Designing a minibinder against a DUF2267 domain-containing protein

A tryptophan, with its broad, flat indole ring, stands out from one helix of the target, a DUF2267 domain-containing protein from Oxalobacteraceae. Nearby helices and loops complete a site that mixes hydrophobic, polar and charged side chains.

Target sequence: MQMLNTRFFEAIASAVDLDDPAEQFLAQRFMIEAIGRVTSQLPEVAKSAAAVAKRFITGAATAEEVIAERVRLWRAIEGRDQSDKPDVLKIRTAICILHPMDIANSAETLEYFFMFWQQAGLAQAELEAAIQNKYGI

Starting sequence of the 66-residue binder: MKIPYEELIEKAKEAYRGGGEAVVEFYKFIKKVDISEEEFKKLLNSVENMLSIFYLPDKVEKLLSQ

Predicted starting complex, target first:
Amino acid sequence: MQMLNTRFFEAIASAVDLDDPAEQFLAQRFMIEAIGRVTSQLPEVAKSAAAVAKRFITGAATAEEVIAERVRLWRAIEGRDQSDKPDVLKIRTAICILHPMDIANSAETLEYFFMFWQQAGLAQAELEAAIQNKYGI
Amino acid sequence: MKIPYEELIEKAKEAYRGGGEAVVEFYKFIKKVDISEEEFKKLLNSVENMLSIFYLPDKVEKLLSQ
């Protein structure tokens, strides 16, 4: 059976042009909101990720601050970063929201975000709610 | 060899979908392509950000220093 999150990614990619910068910005906002919905399920080190990313997209934080948060999360899983343990995968999912807007290929980042979310066991209902809220699908 | 920038963008996306090792091979490839400094800098920035999904920062730095 195909992963449910692959279907959601395909639905979004069919509904909007993910190569359009405006849609890339909205995809980034979507991922930040989704992580925000499940902050209680994240390891302590990752609980600030959505807030940092949100400050970046509103202009209250710099790209350097976002990158610093991403590095901090990577350091928390150093030595076990390729593990399939849920706490590692949850941190990897949060890392997906910690990229500057001009990283260009948000369609592929969004696809990895969905994959990590499902593999990490983060609440599927919260992901679906965020998709409905942002994209109406 | 000369490759249109838009074609390089599509190859970058294909590499990203293929994973971290594919992105590293794409990086090695673009170092050999006849493109402007500006185009290379843009692609390098994209490569660095793509690799940052897959690898620790120290490893990304090491991979891109080759």
């Amino acid at each position: 059976m195909q992963m449910l999150n692959t279907r959601f990614f395909e639905a979004i990619a069919s509904a909007v042009d993910l190569d359009d910068p405006a849609e890339q910005f909205l995809a980034q906002r979507f991922m930040i909101e989704a992580i925000g919905r499940v902050t209680s399920q994240l390891p302590e080190v990752a609980k600030s990720a959505a807030a940092v990313a949100k400050r970046f997209i509103t202009g209250a934080a710099t790209a350097e601050e976002v990158i610093a948060e991403r590095v901090r999360l990577w350091r928390a899983i150093e030595g076990r970063d390729q593990s399939d343990k849920p706490d590692v995968l949850k941190i990897r999912t949060a890392i997906c929201i910690l990229h500057p807007m001009d990283i260009a290929n948000s369609a592929e980042t969004l696809e990895y975000f969905f994959m990590f979310w499902q593999q990490a066991g983060l609440a599927q209902a919260e992901l679906e709610a965020a998709i409905q809220n942002k994209y109406g699908i | 060899m000369k490759i249109p920038y838009e074609e390089l963008i599509e190859k970058a996306k294909e590499a990203y979908r293929g994973g971290g090792e594919a992105v590293v091979e794409f990086y090695k490839f673009i170092k050999k392509v006849d493109i402007s400094e500006e185009e290379f800098k843009k692609l390098l920035n994209s490569v660095e950000n793509m690799l940052s999904i897959f690898y620790l920062p120290d490893k990304v730095e090491k991979l891109l220093s080759q």

Every structure and binding outcome described here is computed, not measured. Each variant is made from the best design so far, called the working design, and compared with it. Changes are always made in the binder.

The first variant is Y16→F + M50→L. In binder helix 1, Y16 rests against target N105, E108, T109 and Y112, with a hydrogen bond to T109 and a backbone hydrogen bond with Y112. M50, in helix 3, touches target N105. The variant is predicted to bind far worse, and it cannot be placed reliably on the target. Losing the tyrosine hydroxyl or putting a branched side chain in place of flexible methionine could each contribute.

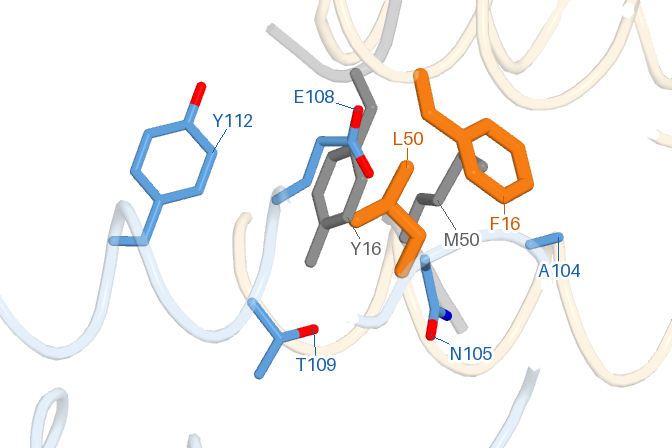
Y16→F + M50→L near target N105, E108, T109 and Y112, with old side chains in gray, new ones in orange and target residues in blue. Each close-up shows one of several predicted models, with close polar atoms joined by dashes; the text counts only contacts that most of the models share.

Y16→L + F54→I replaces the same tyrosine along with F54 of helix 3, which lies against target Y112 and shares a backbone hydrogen bond with Q82. Predicted affinity is lower. L16 reaches only target E108, while I54 keeps the Y112 contact and takes over a backbone bond with target R92 from binder I53. The smaller side chains probably cover this surface less well than the rings do.

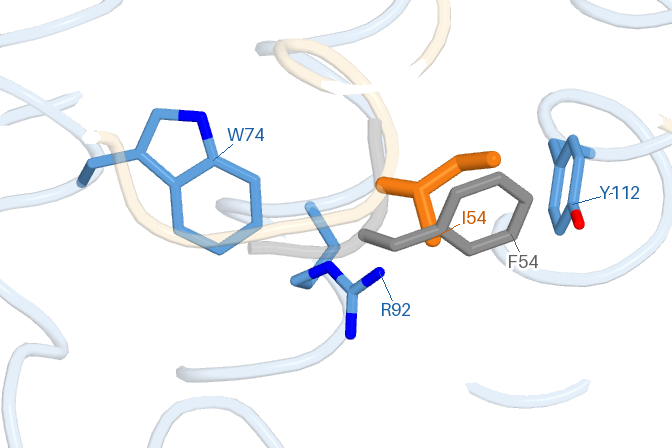
F54→I beside target W74, R92 and Y112.

P57→N alters the start of helix 4, where proline sits against target V71 and W74. A much weaker binder is expected, and no dependable model of the complex emerges. Proline suits the first turn of a helix and offers a compact nonpolar ring, so polar asparagine may cost both rigidity and packing.

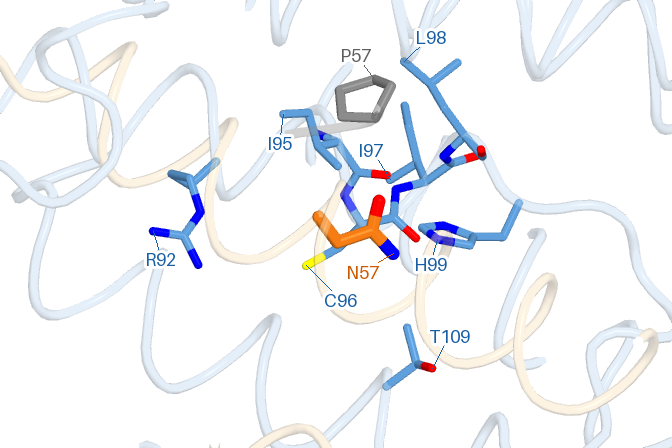
P57→N, overlaid on the working design's pose, with target R92, I95, C96 and H99.

In G18→F + Y55→H, both original residues are at the margin: G18 in helix 1 grazes target Y112, and Y55, in the loop after helix 3, grazes target W74. Predicted affinity is far lower, and the binder's position is uncertain. Such light contacts do not explain the loss, though a phenyl ring may not fit where glycine does.

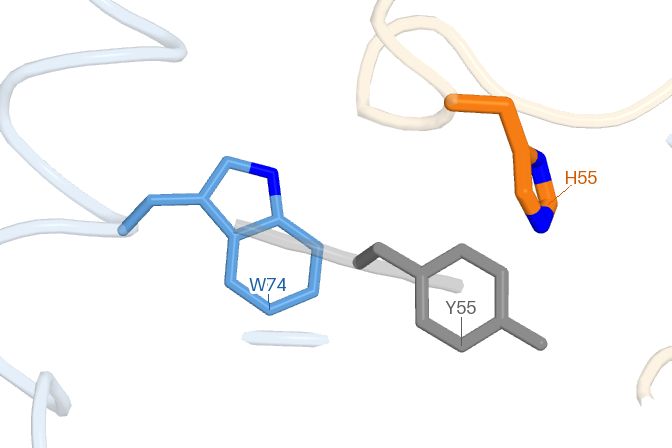
Y55→H, overlaid on the working design's pose, with target W74.

F54→I + P57→A removes the phenyl ring next to target Y112 and the proline next to target V71 and W74. This variant is predicted to bind much worse, with no trustworthy arrangement to inspect. The result fits a need for proline at 57, but the change at 54 may share the blame.

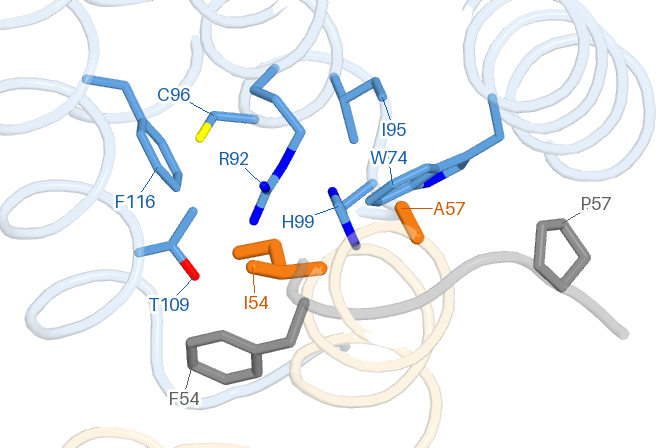
F54→I + P57→A, overlaid on the working design's pose, with target W74, R92, C96 and H99.

P57→K puts lysine in place of the proline that meets target V71 and W74. Predicted affinity is again far lower, and the new contacts cannot be assigned. A long, charged chain is probably a poor substitute for a small, rigid ring on this hydrophobic patch.

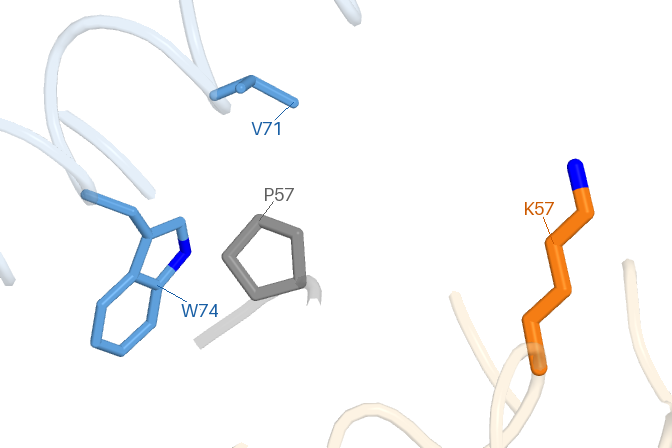
P57→K, overlaid on the working design's pose, with target V71 and W74.

S52→V + P57→L changes that proline together with S52 of helix 3, which touches target R70 and shares a backbone hydrogen bond with W74. The variant is expected to be a far weaker binder and has no well-defined placement. Hydrophobicity alone may be insufficient at 57, although valine, which branches close to the backbone, could also disturb helix 3.

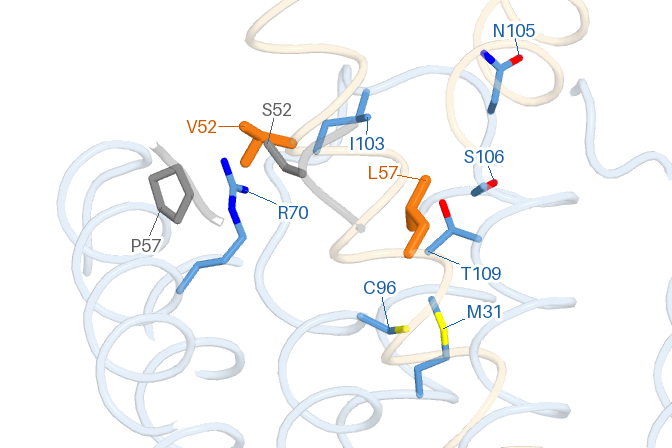
S52→V + P57→L, overlaid on the working design's pose, with target R70, C96, I103 and N105.

K13→L + S52→P pairs another replacement of that serine with one in helix 1, where K13 forms a salt bridge with target D19 and leans on E108. It is predicted to bind far worse, and how it would sit is unclear. Leucine cannot form the salt bridge, and proline may distort helix 3. The starting sequence remains the working design.

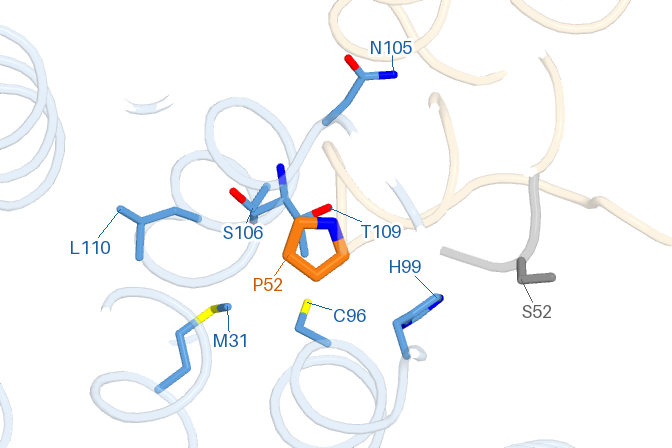
S52→P, overlaid on the working design's pose, with target C96, H99, N105 and T109.

Next comes K42→F + L56→P. K42, in helix 3, has no consistent partner, while loop residue L56 contacts target W74, E78 and D81. Predicted affinity is higher, and both changes enter the working design. F42 settles against target D102 and I103, and P56 retains the W74 contact. Elsewhere, binder I9 meets target I103, and binder S46 and N49 gain hydrogen bonds to target N105 and R70, respectively. New hydrophobic packing and a stiffer loop are both plausible causes, and this variant cannot separate them.

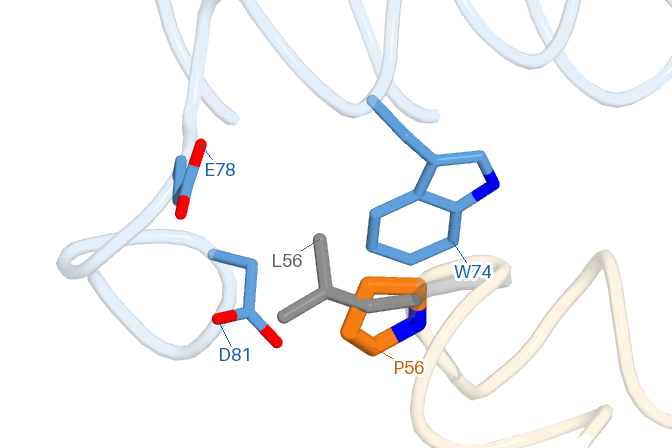
L56→P beside target W74, E78 and D81.

G18→E + P56→L replaces the glycine that skims target Y112 and returns the proline on target W74 to leucine. The pair is predicted to bind worse. L56 regains target E78 and D81, and E18 only brushes target M1 and Y112, while binder I9 loses target I103 and A104. A looser loop may be responsible, or glutamate may be unwelcome at 18.

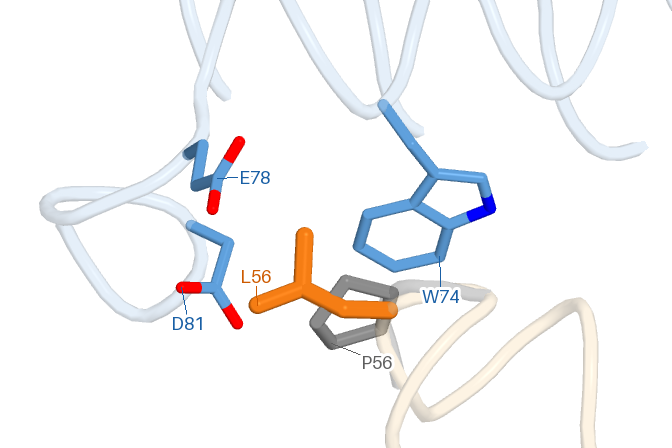
P56→L beside target W74, E78 and D81.

M50→N shortens a helix 3 side chain that now lies against target A104 and N105. The variant is expected to be a stronger binder and becomes the working design. N50 makes only glancing contact with target H99 and N105, but the whole binder shifts. Its Y16 and S46 move onto target I103, its R17 replaces K13 in the salt bridge with target D19, and its I9 and K13 leave target A104. A smaller, polar residue at 50 apparently lets the helices seat better around this target loop.

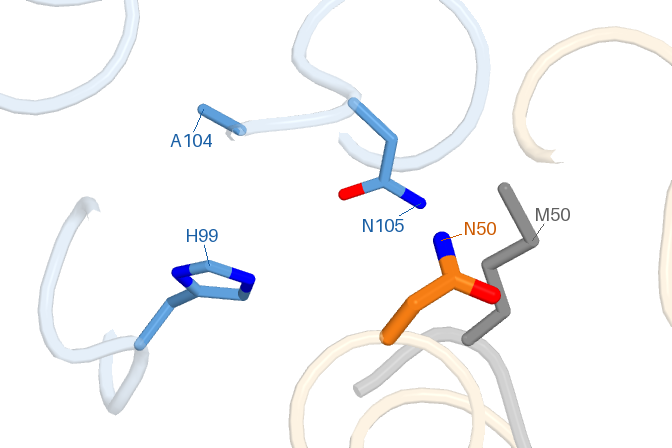
M50→N beside target H99, A104 and N105.

K41→Q removes a charge from a helix 3 position with no lasting target contact. Predicted affinity is essentially unchanged. Glutamine finds no partner either, which probably explains the indifference, and the working design keeps lysine.

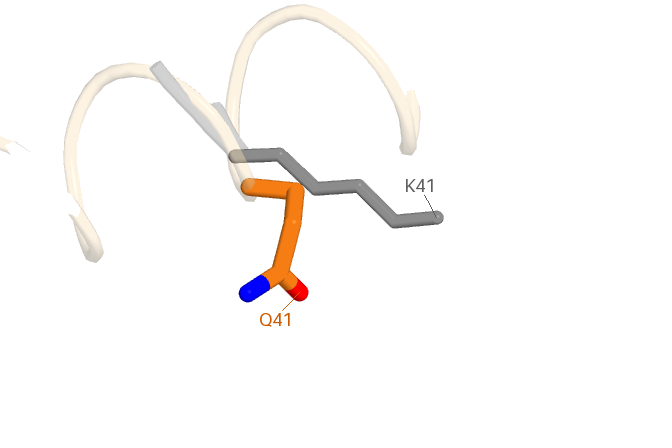
K41→Q, with no target residue near enough to be drawn.

I53→L + F54→W changes neighbors at the end of helix 3. I53 nestles against target C96 and H99, while F54 now covers target E108, T109 and Y112 and shares a backbone hydrogen bond with R92. The variant is predicted to bind much worse. L53 trades target H99 for T109 and picks up the R92 bond, and W54 keeps only Y112. The binder shifts, pulling its Y16 and S46 off target I103 and passing the D19 salt bridge back to its K13. The shapes of these side chains seem to influence how the whole binder sits.

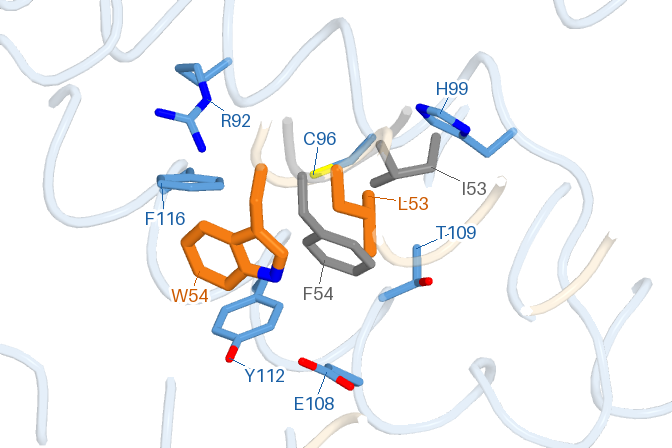
I53→L + F54→W among target R92, C96, H99, T109 and Y112.

In L44→K + Y55→M, the helix 3 leucine has no regular target contact, and the loop tyrosine only brushes target W74. This variant is predicted to bind better, so both changes are carried forward. K44 likewise lacks a partner, and M55 touches W74 just as lightly. The contacts do not explain the gain, and neither change can be credited alone.

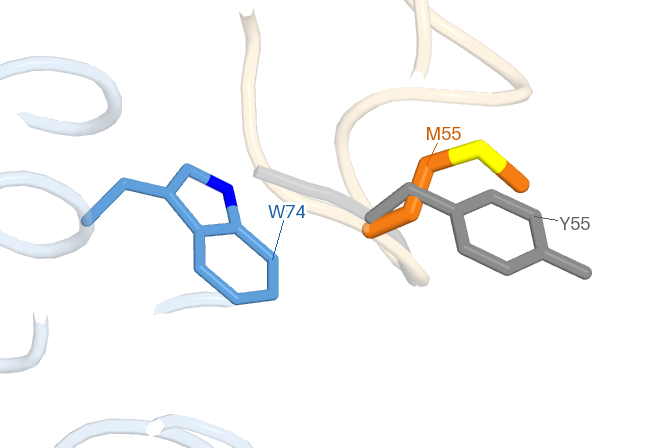
Y55→M beside target W74.

F42→R + S46→Q alters one face of helix 3, where F42 lies on target D102 and I103 and S46 also meets I103. Predicted affinity is much lower. R42 makes no stable contact, although its charge might seem to suit target D102. Q46 merely grazes that aspartate, and binder N49 loses its hydrogen bond to it. Long polar side chains probably fit poorly around the nonpolar I103.

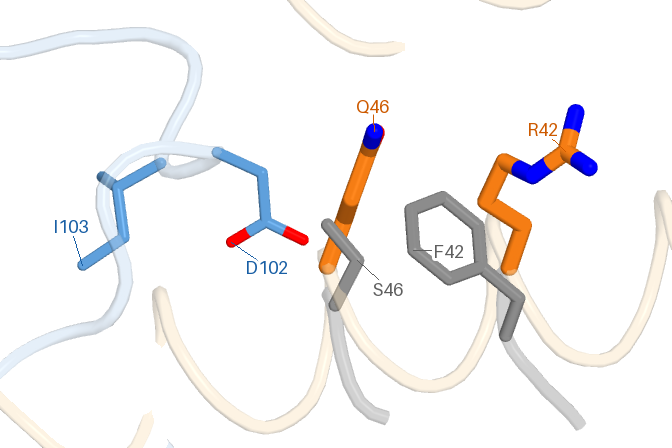
F42→R + S46→Q beside target D102 and I103.

I53→F enlarges the side chain resting on target C96 and H99. The result is expected to be a far weaker binder. F53 keeps both partners and adds target T109 and a backbone bond with R92, but binder F54 loses those same interactions, and binder R17 no longer lies against target D19. The larger ring appears to gain its contacts at its neighbor's expense.

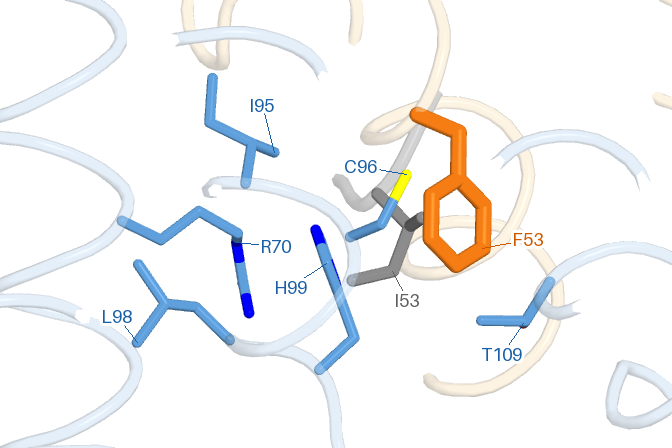
I53→F among target R70, C96, H99 and T109.

A12→F replaces a helix 1 alanine that just reaches target I103. It is predicted to bind far worse. F12 does lie against I103, so the contacts alone do not account for the drop. One possibility is crowding, since binder I9, Y16, F42 and S46 already surround that residue.

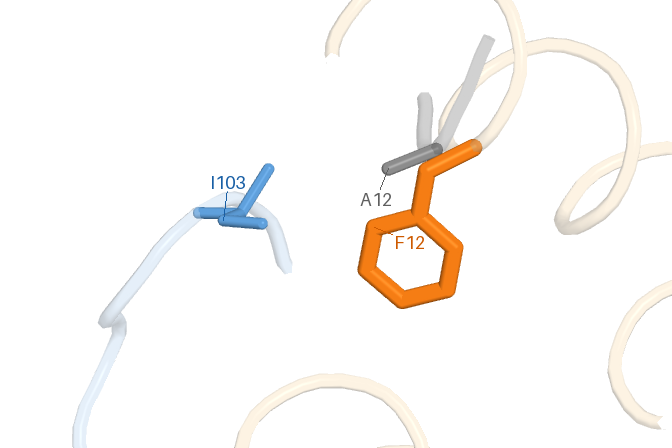
A12→F beside target I103.

The best design overall carries K42→F + L44→K + M50→N + Y55→M + L56→P. It is predicted to bind far better than the starting design, and its interface is modelled with confidence.

Final sequence: MKIPYEELIEKAKEAYRGGGEAVVEFYKFIKKVDISEEEFKFLKNSVENNLSIFMPPDKVEKLLSQ

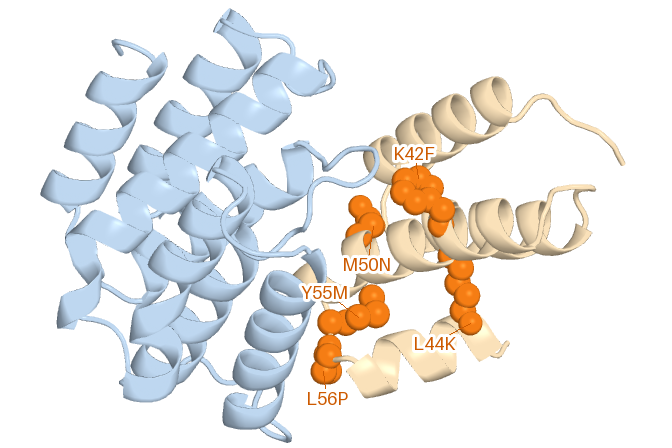
The final complex, with the target in pale blue, the binder in pale orange and side chains that differ from the start as orange spheres.

The predictions favor a binder that engages both I103 and W74 of the target. Around I103, they favor hydrophobic I9, aromatic Y16 and F42, and small residues at binder positions 12 and 46. Asparagine is preferred to methionine at 50, the only gain traced to a single change. Against W74, they favor compact, rigid prolines at 56 and 57, with serine at 52. Between these patches, binder I53 fits target C96 and H99, binder F54 covers target E108, T109 and Y112, and binder N49 hydrogen-bonds to target R70 and D102. Binder R17 adds a contact with target D19, while K44 and M55 are favored as a pair for reasons the contacts leave open.

The predictions argue against replacing binder P57, placing phenylalanine at 12 or 53, or introducing long polar side chains at 42 and 46 together. Changes at 13, 16, 18, 52 and 54 also accompany lower predicted affinity, though they are tested only in pairs. On this target, the models reward side chains that preserve the fit of the whole binder over those that merely add a local contact.